Interviewer: The target is an ArsR family transcriptional regulator from Streptomyces: MNREGPVVLVDGEGVPVPEPLGKLIGFARARILILLDTPRSTSDLVALGGQALGSVGNHLKVLRDACLVERQRVGRSVLYRRTDVGEIIVKASER

The starting antibody Fv, numbered sequentially along each chain, is: VH: QVQLVESGAEVKKPGSSVKVSCKASGGNFSKYDFSWVRQAPGRGLEWMGRFFPQDDDSNYAQNFPGRVTITADKSTSTVYMELRSLTSDDTAVYYCAREYGIDGLDVWGQGTMVTVSS VL: AIRMTQSPSTLSASVGDRVTITCRASQTVLHDLAWYQQKPGKAPKLLIYDADKLASGVPSRFSGSGSGTEFTLTISSLQPDDFATYYCQQLGEDPPYTFGQGTRLEIK

Computed backbone of the complex, before any changes:
């Protein structure tokens, strides 16, 4: 069954973030986790989310240390993606 | 136990080529990337290039323009590095090393001394 | 190419000392930095990856910190086995994945 939660649009980004997720891990970090529904590079995340590269890098480090995100070099790029745990948390927050 | 075993020392003349082998054992060859790193006597470490078994592709440091080629034979879990147009500045120990993702070079070969002299 | 600069180039210290080695990058490498230990005649050994994560089997007296352009390796209480040369390496998106020039840690 779907469970509605509030979605907060962050000014200038256009990426909806579930309010419970944003309250839990911070809205900027939550936006990154949401954008990782598809594997993406740091450059992709900067372009899509509008945060500075250093901020994106710091958020990714936190998410990786928490085992919500992983990364792998694919060809000449480093791509970030959600782990299974990261997927679960996002889906739970979108009820 | 994961091991990288390199081919033996070589003495080469200027203008020739050298090909060093690196045999990986005790692990999943295709899960890791492999780098070649060299060290001239008394000097620091210099990254030369990397092979990506998953993509069957390589990339190289720009200061070896067209001189280095890294290949592999997946059936024998062996990576090769060929350096062409040798000069005395290429005298060094050549290491192969492996990397999971971008977590640093966690297993290293024993090193292959290549001496370039007339 | 990203230039990595270590300081100091040589460091003399005594057993039991706290030692700090610094590595600076010419542009941000985020957290994509590793530290290695090398003893004469031996291949390098990975100590730290991802700027601050301890590699398997490395004693807890080793630690790494930093992000962006400035990173440190700290040995909290120097042991006889720790006299060696130390290198940082950046592992950013684009090659080359350059090393610092090295720091030689000598017994005082």
């Amino acid at each position: 069954m779907n469970r509605e939660g509030p979605v907060v649009l962050v000014d200038g980004e256009g990426v909806p973030v579930p309010e419970p997720l944003g309250k839990l891990i911070g809205f900027a970090r939550a936006r990154i986790l949401i954008l990782l529904d598809t594997p993406r590079s740091t450059s992709d995340l900067v372009a899509l989310g509008g945060q500075a590269l250093g901020s994106v890098g710091n958020h990714l480090k936190v998410l990786r240390d928490a085992c919500l995100v992983e990364r792998q070099r694919v060809g000449r790029s480093v791509l970030y993606r959600r782990t299974d745990v990261g997927e679960i948390i996002v889906k739970a927050s979108e009820r | 136990q994961v091991q990288l075993v390199e081919s033996g020392a070589e003495v080469k003349k200027p203008g020739s080529s050298v090909k060093v082998s690196c045999k990986a054992s005790g692990g999943n060859f295709s899960k890791y990337d492999f780098s070649w790193v060299r060290q001239a006597p008394g000097r620091g470490l210099e990254w030369m290039g990397r092979f990506f078994p998953q993509d069957d592709d390589s990339n190289y440091a720009q200061n070896f323009p067209g001189r280095v080629t890294i290949t592999a034979d997946k059936s024998t879990s062996t990576v090769y590095m060929e350096l062409r147009s040798l000069t005395s500045d290429d005298t060094a120990v050549y290491y192969c090393a492996r990397e999971y993702g971008i977590d640093g070079l966690d297993v290293w070969g024993q090193g292959t001394m290549v001496t370039v002299s007339s | 190419a990203i230039r990595m600069t270590q300081s100091p180039s040589t460091l003399s210290a005594s057993v039991g000392d706290r030692v700090t080695i610094t590595c600076r990058a010419s542009q941000t490498v985020l957290h994509d930095l590793a530290w290695y230990q090398q003893k004469p005649g031996k291949a390098p050994k990975l100590l730290i990856y991802d700027a601050d994560k301890l590699a398997s089997g490395v004693p807890s007296r080793f630690s790494g910190s930093g992000s962006g352009t400035e990173f440190t390796l700290t040995i909290s209480s120097l042991q006889p086995d720790d006299f060696a040369t130390y290198y940082c390496q950046q592992l950013g998106e684009d090659p080359p994945y350059t090393f610092g020039q090295g720091t030689r840690l000598e017994i005082k």

Designer: All structures and binding outcomes here come from prediction, not measurement.

Interviewer: In your opinion, does H:p.Gln54Lys push predicted affinity up or down?

Designer: Up, so it becomes the template, our best design so far. H: and L: mark the binder's heavy and light chains; unprefixed residues are the target's. Both side chains at this CDR-H2 position only graze Gln72. H:Asp103 gains a salt bridge to Arg71, so the benefit may be indirect.

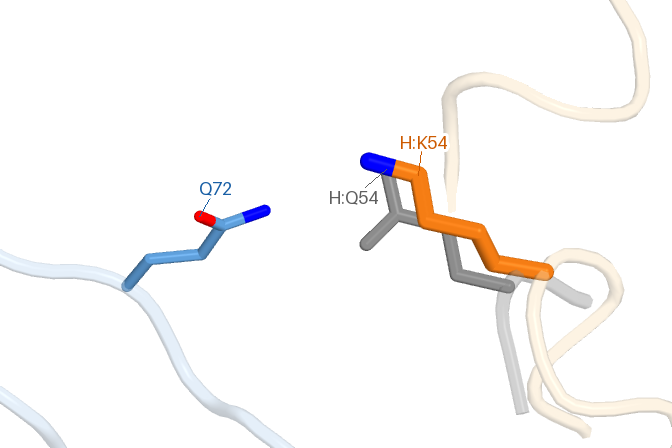
H:p.Gln54Lys beside Gln72, with the old side chain gray, the new one orange and target residues blue. Dashes in these pictures mark polar contacts in a single prediction; the text goes by what most predictions agree on, which may be fewer bonds.

Interviewer: Would H:p.Ile102Gln/L:p.His31Gln change predicted binding relative to the template?

Designer: Yes, it is far weaker. H:Ile102 in CDR-H3 rests against Arg71, Arg73 and Val78, and L:His31 in CDR-L1 against Asn58 and Lys61. With both replaced, no reliable pose emerges, and I can't apportion the loss.

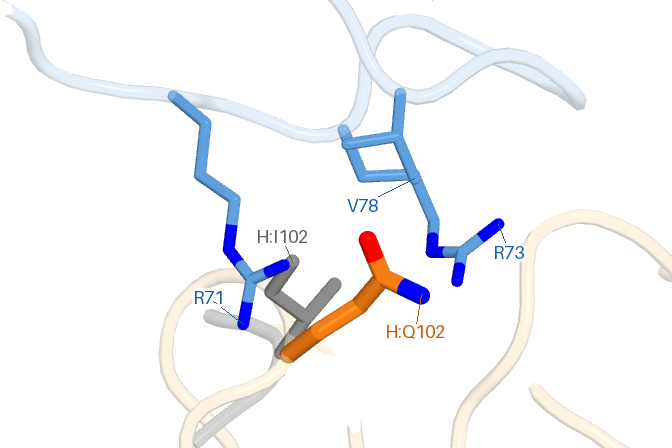
H:p.Ile102Gln with Arg71, Arg73 and Val78.

Interviewer: Does L:p.Pro95Leu retain, exceed or fall short of the template's predicted binding?

Designer: It exceeds it and is carried forward. This CDR-L3 proline makes no lasting contact, whereas leucine reaches Arg73, plausibly covering the arginine's hydrocarbon stem. L:His31 and L:Glu93 also gain hydrogen bonds to Asn58 and Thr42, respectively.

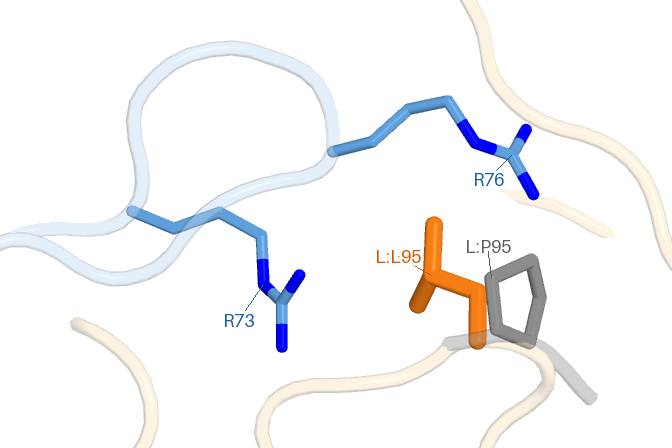
L:p.Pro95Leu with Arg73 and Arg76.

Interviewer: Which way does H:p.Arg50Trp move predicted affinity?

Designer: Down. Tryptophan keeps this CDR-H2 position against Arg73 and removes a like-charge pairing, but H:Phe52 loses its contact with Gly75. The bulky ring may disturb its neighbors.

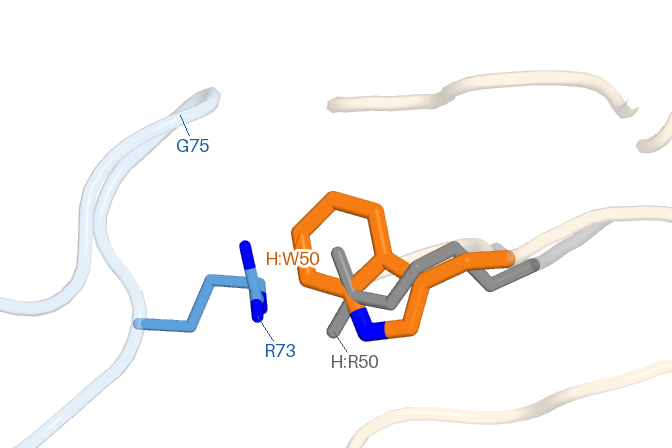
H:p.Arg50Trp with Arg73 and Gly75.

Interviewer: Would H:p.Asp103Glu/L:p.Leu91Ile be expected to bind any differently?

Designer: Yes, more strongly, and both join the template. The longer acid in CDR-H3 bridges to Arg64 as well as Arg71, while position 91 in CDR-L3 gives up a faint touch on Arg73. L:Glu93 gains Tyr80, though some packing on Arg73 goes. Extra reach could explain the gain, but neither mutation is isolated.

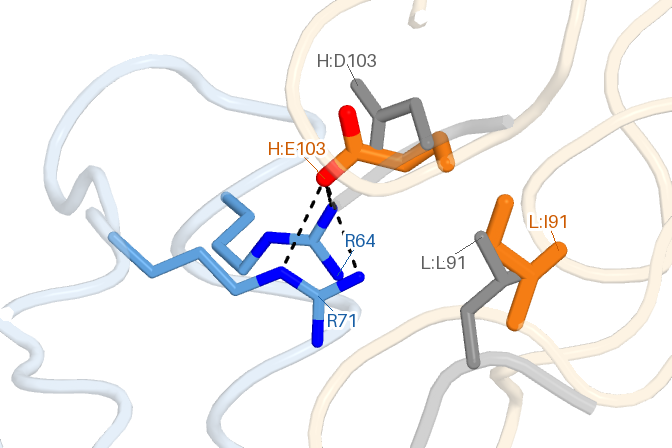
H:p.Asp103Glu/L:p.Leu91Ile with Arg64 and Arg71.

Interviewer: How does H:p.Asp55Tyr/L:p.Lys53His measure up in the predictions?

Designer: It exceeds the template and replaces it. In CDR-H2, tyrosine lies against Gln72 where aspartate had no stable contact. In CDR-L2, lysine pairs with Asp65 but sits near positive Lys61; histidine hydrogen-bonds to both, probably easing repulsion. Either mutation could outweigh the salt bridges lost from H:Glu103 to Arg71 and L:Asp50 to Lys61.

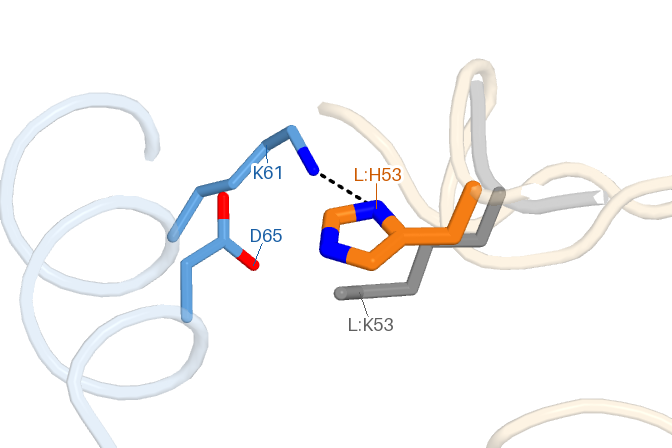
L:p.Lys53His with Lys61 and Asp65.

Interviewer: Does H:p.Arg50Lys/L:p.Leu30Pro raise or lower predicted affinity?

Designer: It lowers it sharply. Lysine keeps the like charge near Arg73 without arginine's packing. Proline in CDR-L1 still meets Leu53 and Gly57, as leucine does. H:Asp57 also lets go of Val74 and Gly75. I suspect the lysine, though proline could alter its loop.

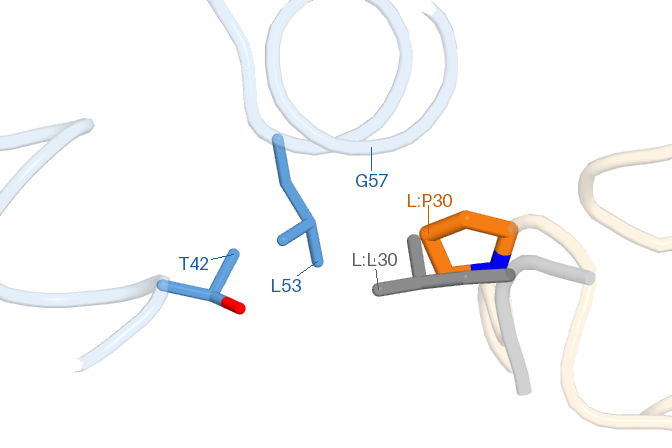
L:p.Leu30Pro with Thr42, Leu53 and Gly57.

Interviewer: Would H:p.Phe52Leu alter predicted binding?

Designer: Yes, it weakens it. Phenylalanine only brushes Gln72, and leucine settles against Gly75. Despite new contacts elsewhere, H:Tyr55 leaves Gln72 and H:Asp57 leaves Val74 and Gly75. The aromatic ring may support the arrangement of CDR-H2.

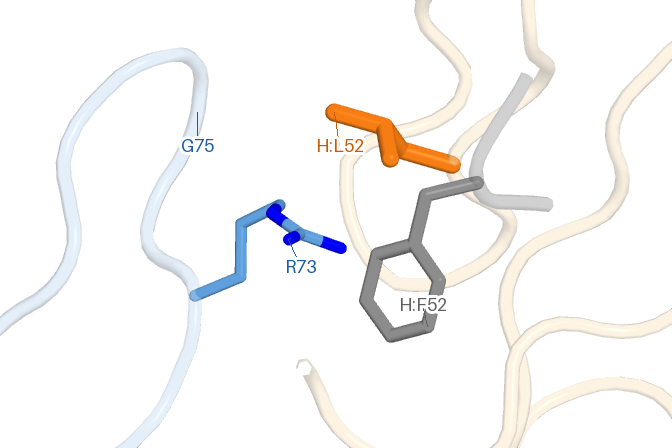
H:p.Phe52Leu with Arg73 and Gly75, the old binder overlaid on the new pose.

Interviewer: Does H:p.Ile102Ala/L:p.His31Tyr match, beat or trail the template's predicted binding?

Designer: It roughly matches it, so the template stays. Alanine keeps the backbone hydrogen bond to Arg71 but loses isoleucine's packing on Arg71, Gln72, Arg73 and Val78. Tyrosine preserves histidine's contacts with Asn58 and Lys61 and adds Gly57.

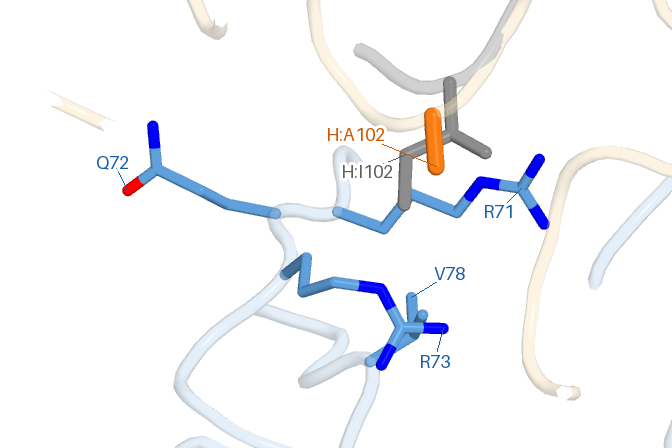
H:p.Ile102Ala, from the double mutant, with Arg71, Gln72, Arg73 and Val78.

Interviewer: And H:p.Ile102Ala alone: predicted affinity up or down?

Designer: Far down. The same packing disappears, and the backbone bond remains. This suggests that isoleucine's hydrophobic bulk matters greatly, and that L:Tyr31 compensates for its absence in the previous variant.

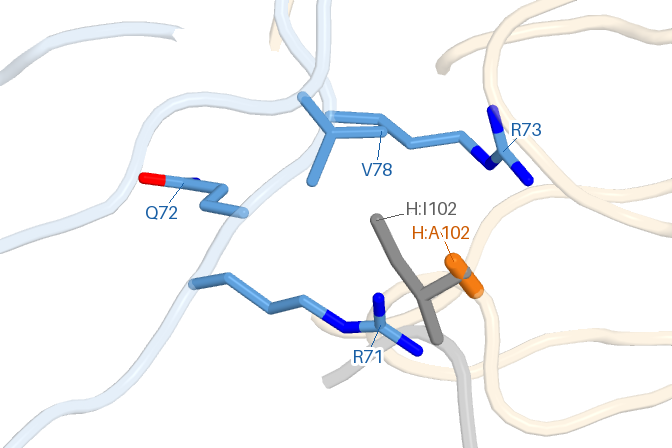
H:p.Ile102Ala alone, with Arg71, Gln72, Arg73 and Val78.

Interviewer: Would H:p.Tyr55Leu/L:p.His31Trp make a difference to predicted binding?

Designer: Yes, it is much weaker. Leucine touches Val74 instead of Gln72. Tryptophan bonds to Gly57's backbone and spreads across Lys61, Arg64, Arg71 and Tyr80, but abandons Asn58, which histidine and tyrosine both hold. H:Gly101 loses its backbone bond to Arg71. Either mutation may be responsible.

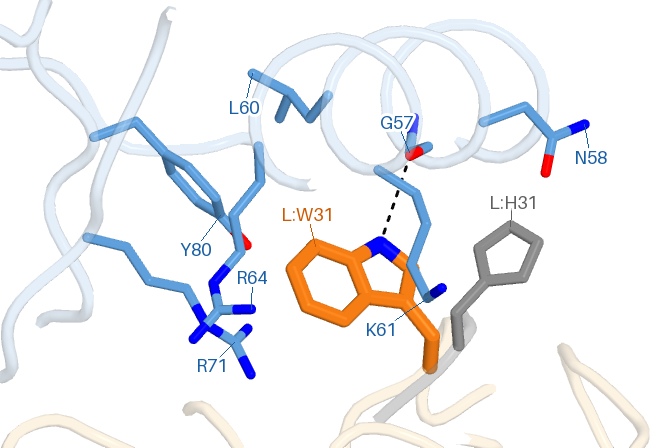
L:p.His31Trp with Gly57, Asn58, Lys61, Arg64, Arg71 and Tyr80.

Interviewer: Where does H:p.Arg50Lys/L:p.Leu95Pro stand against the template's predicted binding?

Designer: Far short. Lysine again fails to pack against Arg73, and restoring proline removes leucine's contacts with Arg73 and Arg76. The pose shifts, perhaps because Arg73 loses two partners at once.

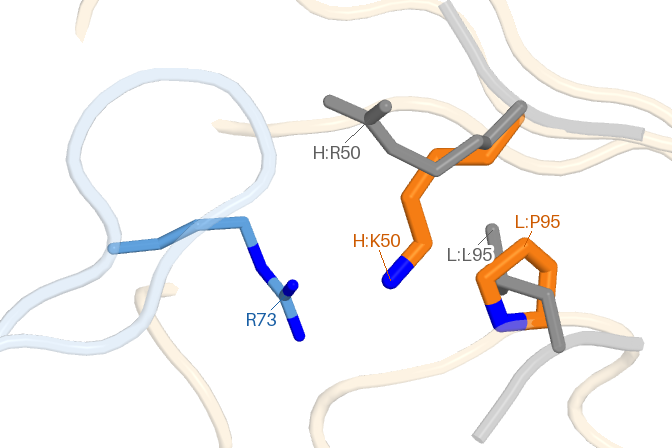
H:p.Arg50Lys/L:p.Leu95Pro with Arg73, the old binder overlaid on the new pose.

Interviewer: What's your view of L:p.Asp32Ala/L:p.Leu95Ile: higher or lower predicted affinity?

Designer: Much lower. Alanine removes CDR-L1's salt bridge to Arg71. Isoleucine loses Arg73 and only skims Arg76, perhaps because it branches nearer the backbone than leucine. Both losses could contribute.

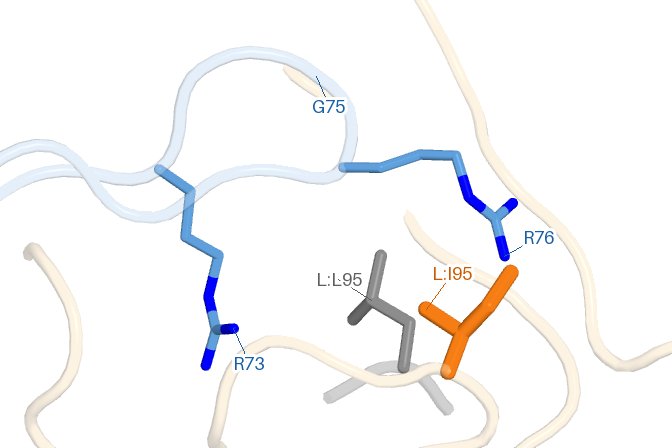
L:p.Leu95Ile with Arg73, Gly75 and Arg76.

Interviewer: Would H:p.Ile102Arg/L:p.Leu95Pro bind differently in the model?

Designer: Yes, far more weakly, with no dependable pose to inspect. Both original side chains lie against Arg73. A positive charge replacing isoleucine between Arg71 and Arg73 is probably unfavorable, but the proline also removes a leucine already predicted to help.

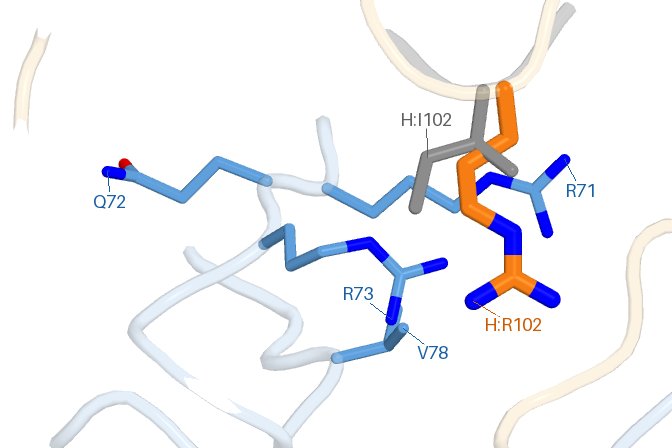
H:p.Ile102Arg with Arg71, Gln72, Arg73 and Val78.

Interviewer: Does L:p.Asp50Arg/L:p.Glu93Gln retain, exceed or fall short of the template's computed binding?

Designer: It falls far short. Aspartate in CDR-L2 bridges to Arg64 and Arg71; arginine gains Asp65 but brings like charge against Arg64. Glutamine in CDR-L3 loses glutamate's hydrogen bonds to Thr42 and Arg73, the latter through backbone. Removing two acids likely suits this basic surface poorly.

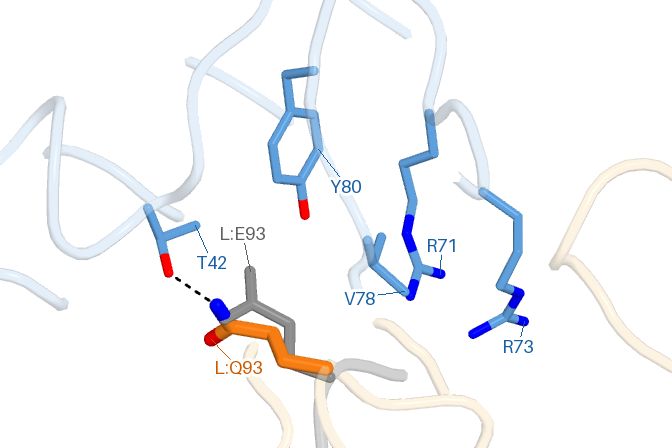
L:p.Glu93Gln with Thr42, Arg71, Arg73, Val78 and Tyr80.

Interviewer: Which direction does L:p.Leu30Trp/L:p.Glu93Gln take predicted affinity?

Designer: Steeply down. Tryptophan keeps Leu53 and Gly57 and adds Thr42 and Gly54, while glutamine holds none of glutamate's contacts. Both variants with this glutamine fare badly, which casts suspicion on it without clearing tryptophan.

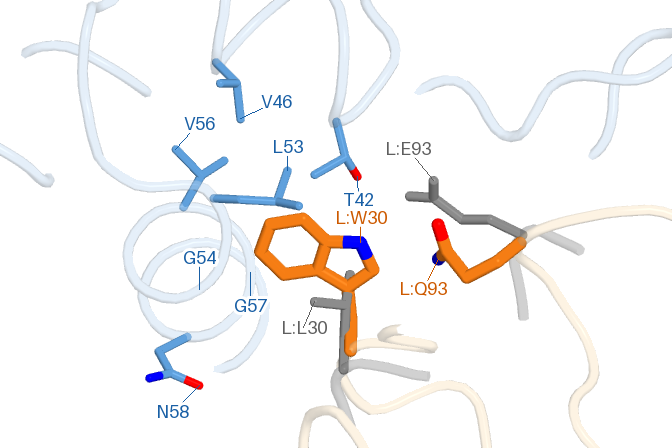
L:p.Leu30Trp/L:p.Glu93Gln with Thr42, Leu53, Gly54 and Gly57.

Interviewer: Would L:p.Asp52Ala/L:p.Ile91Leu change the expected binding?

Designer: Yes, it is far weaker. Alanine removes a CDR-L2 salt bridge to Lys61, and L:Asp50 loses its backbone bond there too. Position 91 merely trades a light touch on Arg71 for one on Arg73. The lost charge seems the likelier cause, though it isn't isolated.

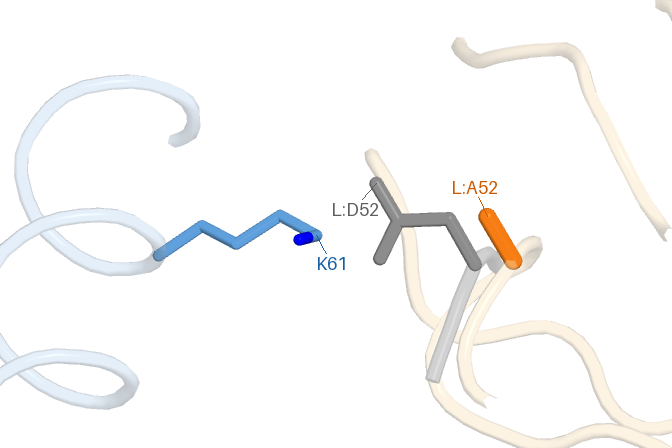
L:p.Asp52Ala with Lys61.

Interviewer: Which design comes out best overall?

Designer: The template carrying H:p.Gln54Lys/H:p.Asp55Tyr/H:p.Asp103Glu/L:p.Lys53His/L:p.Leu91Ile/L:p.Pro95Leu. It is predicted to bind far better than the start, with a confidently modelled interface.

Its sequence is: VH: QVQLVESGAEVKKPGSSVKVSCKASGGNFSKYDFSWVRQAPGRGLEWMGRFFPKYDDSNYAQNFPGRVTITADKSTSTVYMELRSLTSDDTAVYYCAREYGIEGLDVWGQGTMVTVSS VL: AIRMTQSPSTLSASVGDRVTITCRASQTVLHDLAWYQQKPGKAPKLLIYDADHLASGVPSRFSGSGSGTEFTLTISSLQPDDFATYYCQQIGEDLPYTFGQGTRLEIK

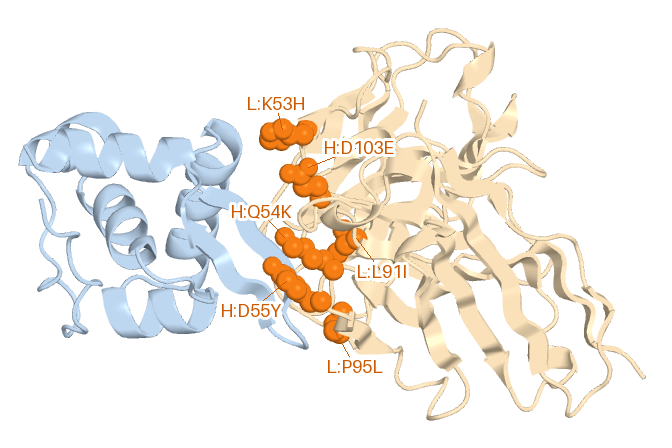
The final complex, with the target pale blue, the binder pale orange and changed side chains as orange spheres.

Interviewer: What does this target want from a binder?

Designer: The predictions favor hydrophobic packing on its arginine-rich strand, with acids for the surrounding positive charges. The clearest packing positions are H:Ile102, against Arg71, Gln72, Arg73 and Val78, and L:Leu95, against Arg73 and Arg76. H:Arg50 and H:Phe52 each fare better than the replacements tried, and H:Tyr55 covers Gln72.

From paired mutations, and so less certainly, they favor acids at L:Asp32 and L:Asp50 for Arg71, H:Glu103 for Arg64, L:Asp52 for Lys61, and L:Glu93 for Thr42. L:His53 suits the mixed charges of Lys61 and Asp65, and histidine or possibly tyrosine at L:31 suits Asn58.

They disfavor shrinking H:Ile102 without compensation, making it polar or charged, returning L:95 to proline and stripping out the acids. Tryptophan is no shortcut: every variant introducing one is predicted to bind more weakly, even where it touches more of the target.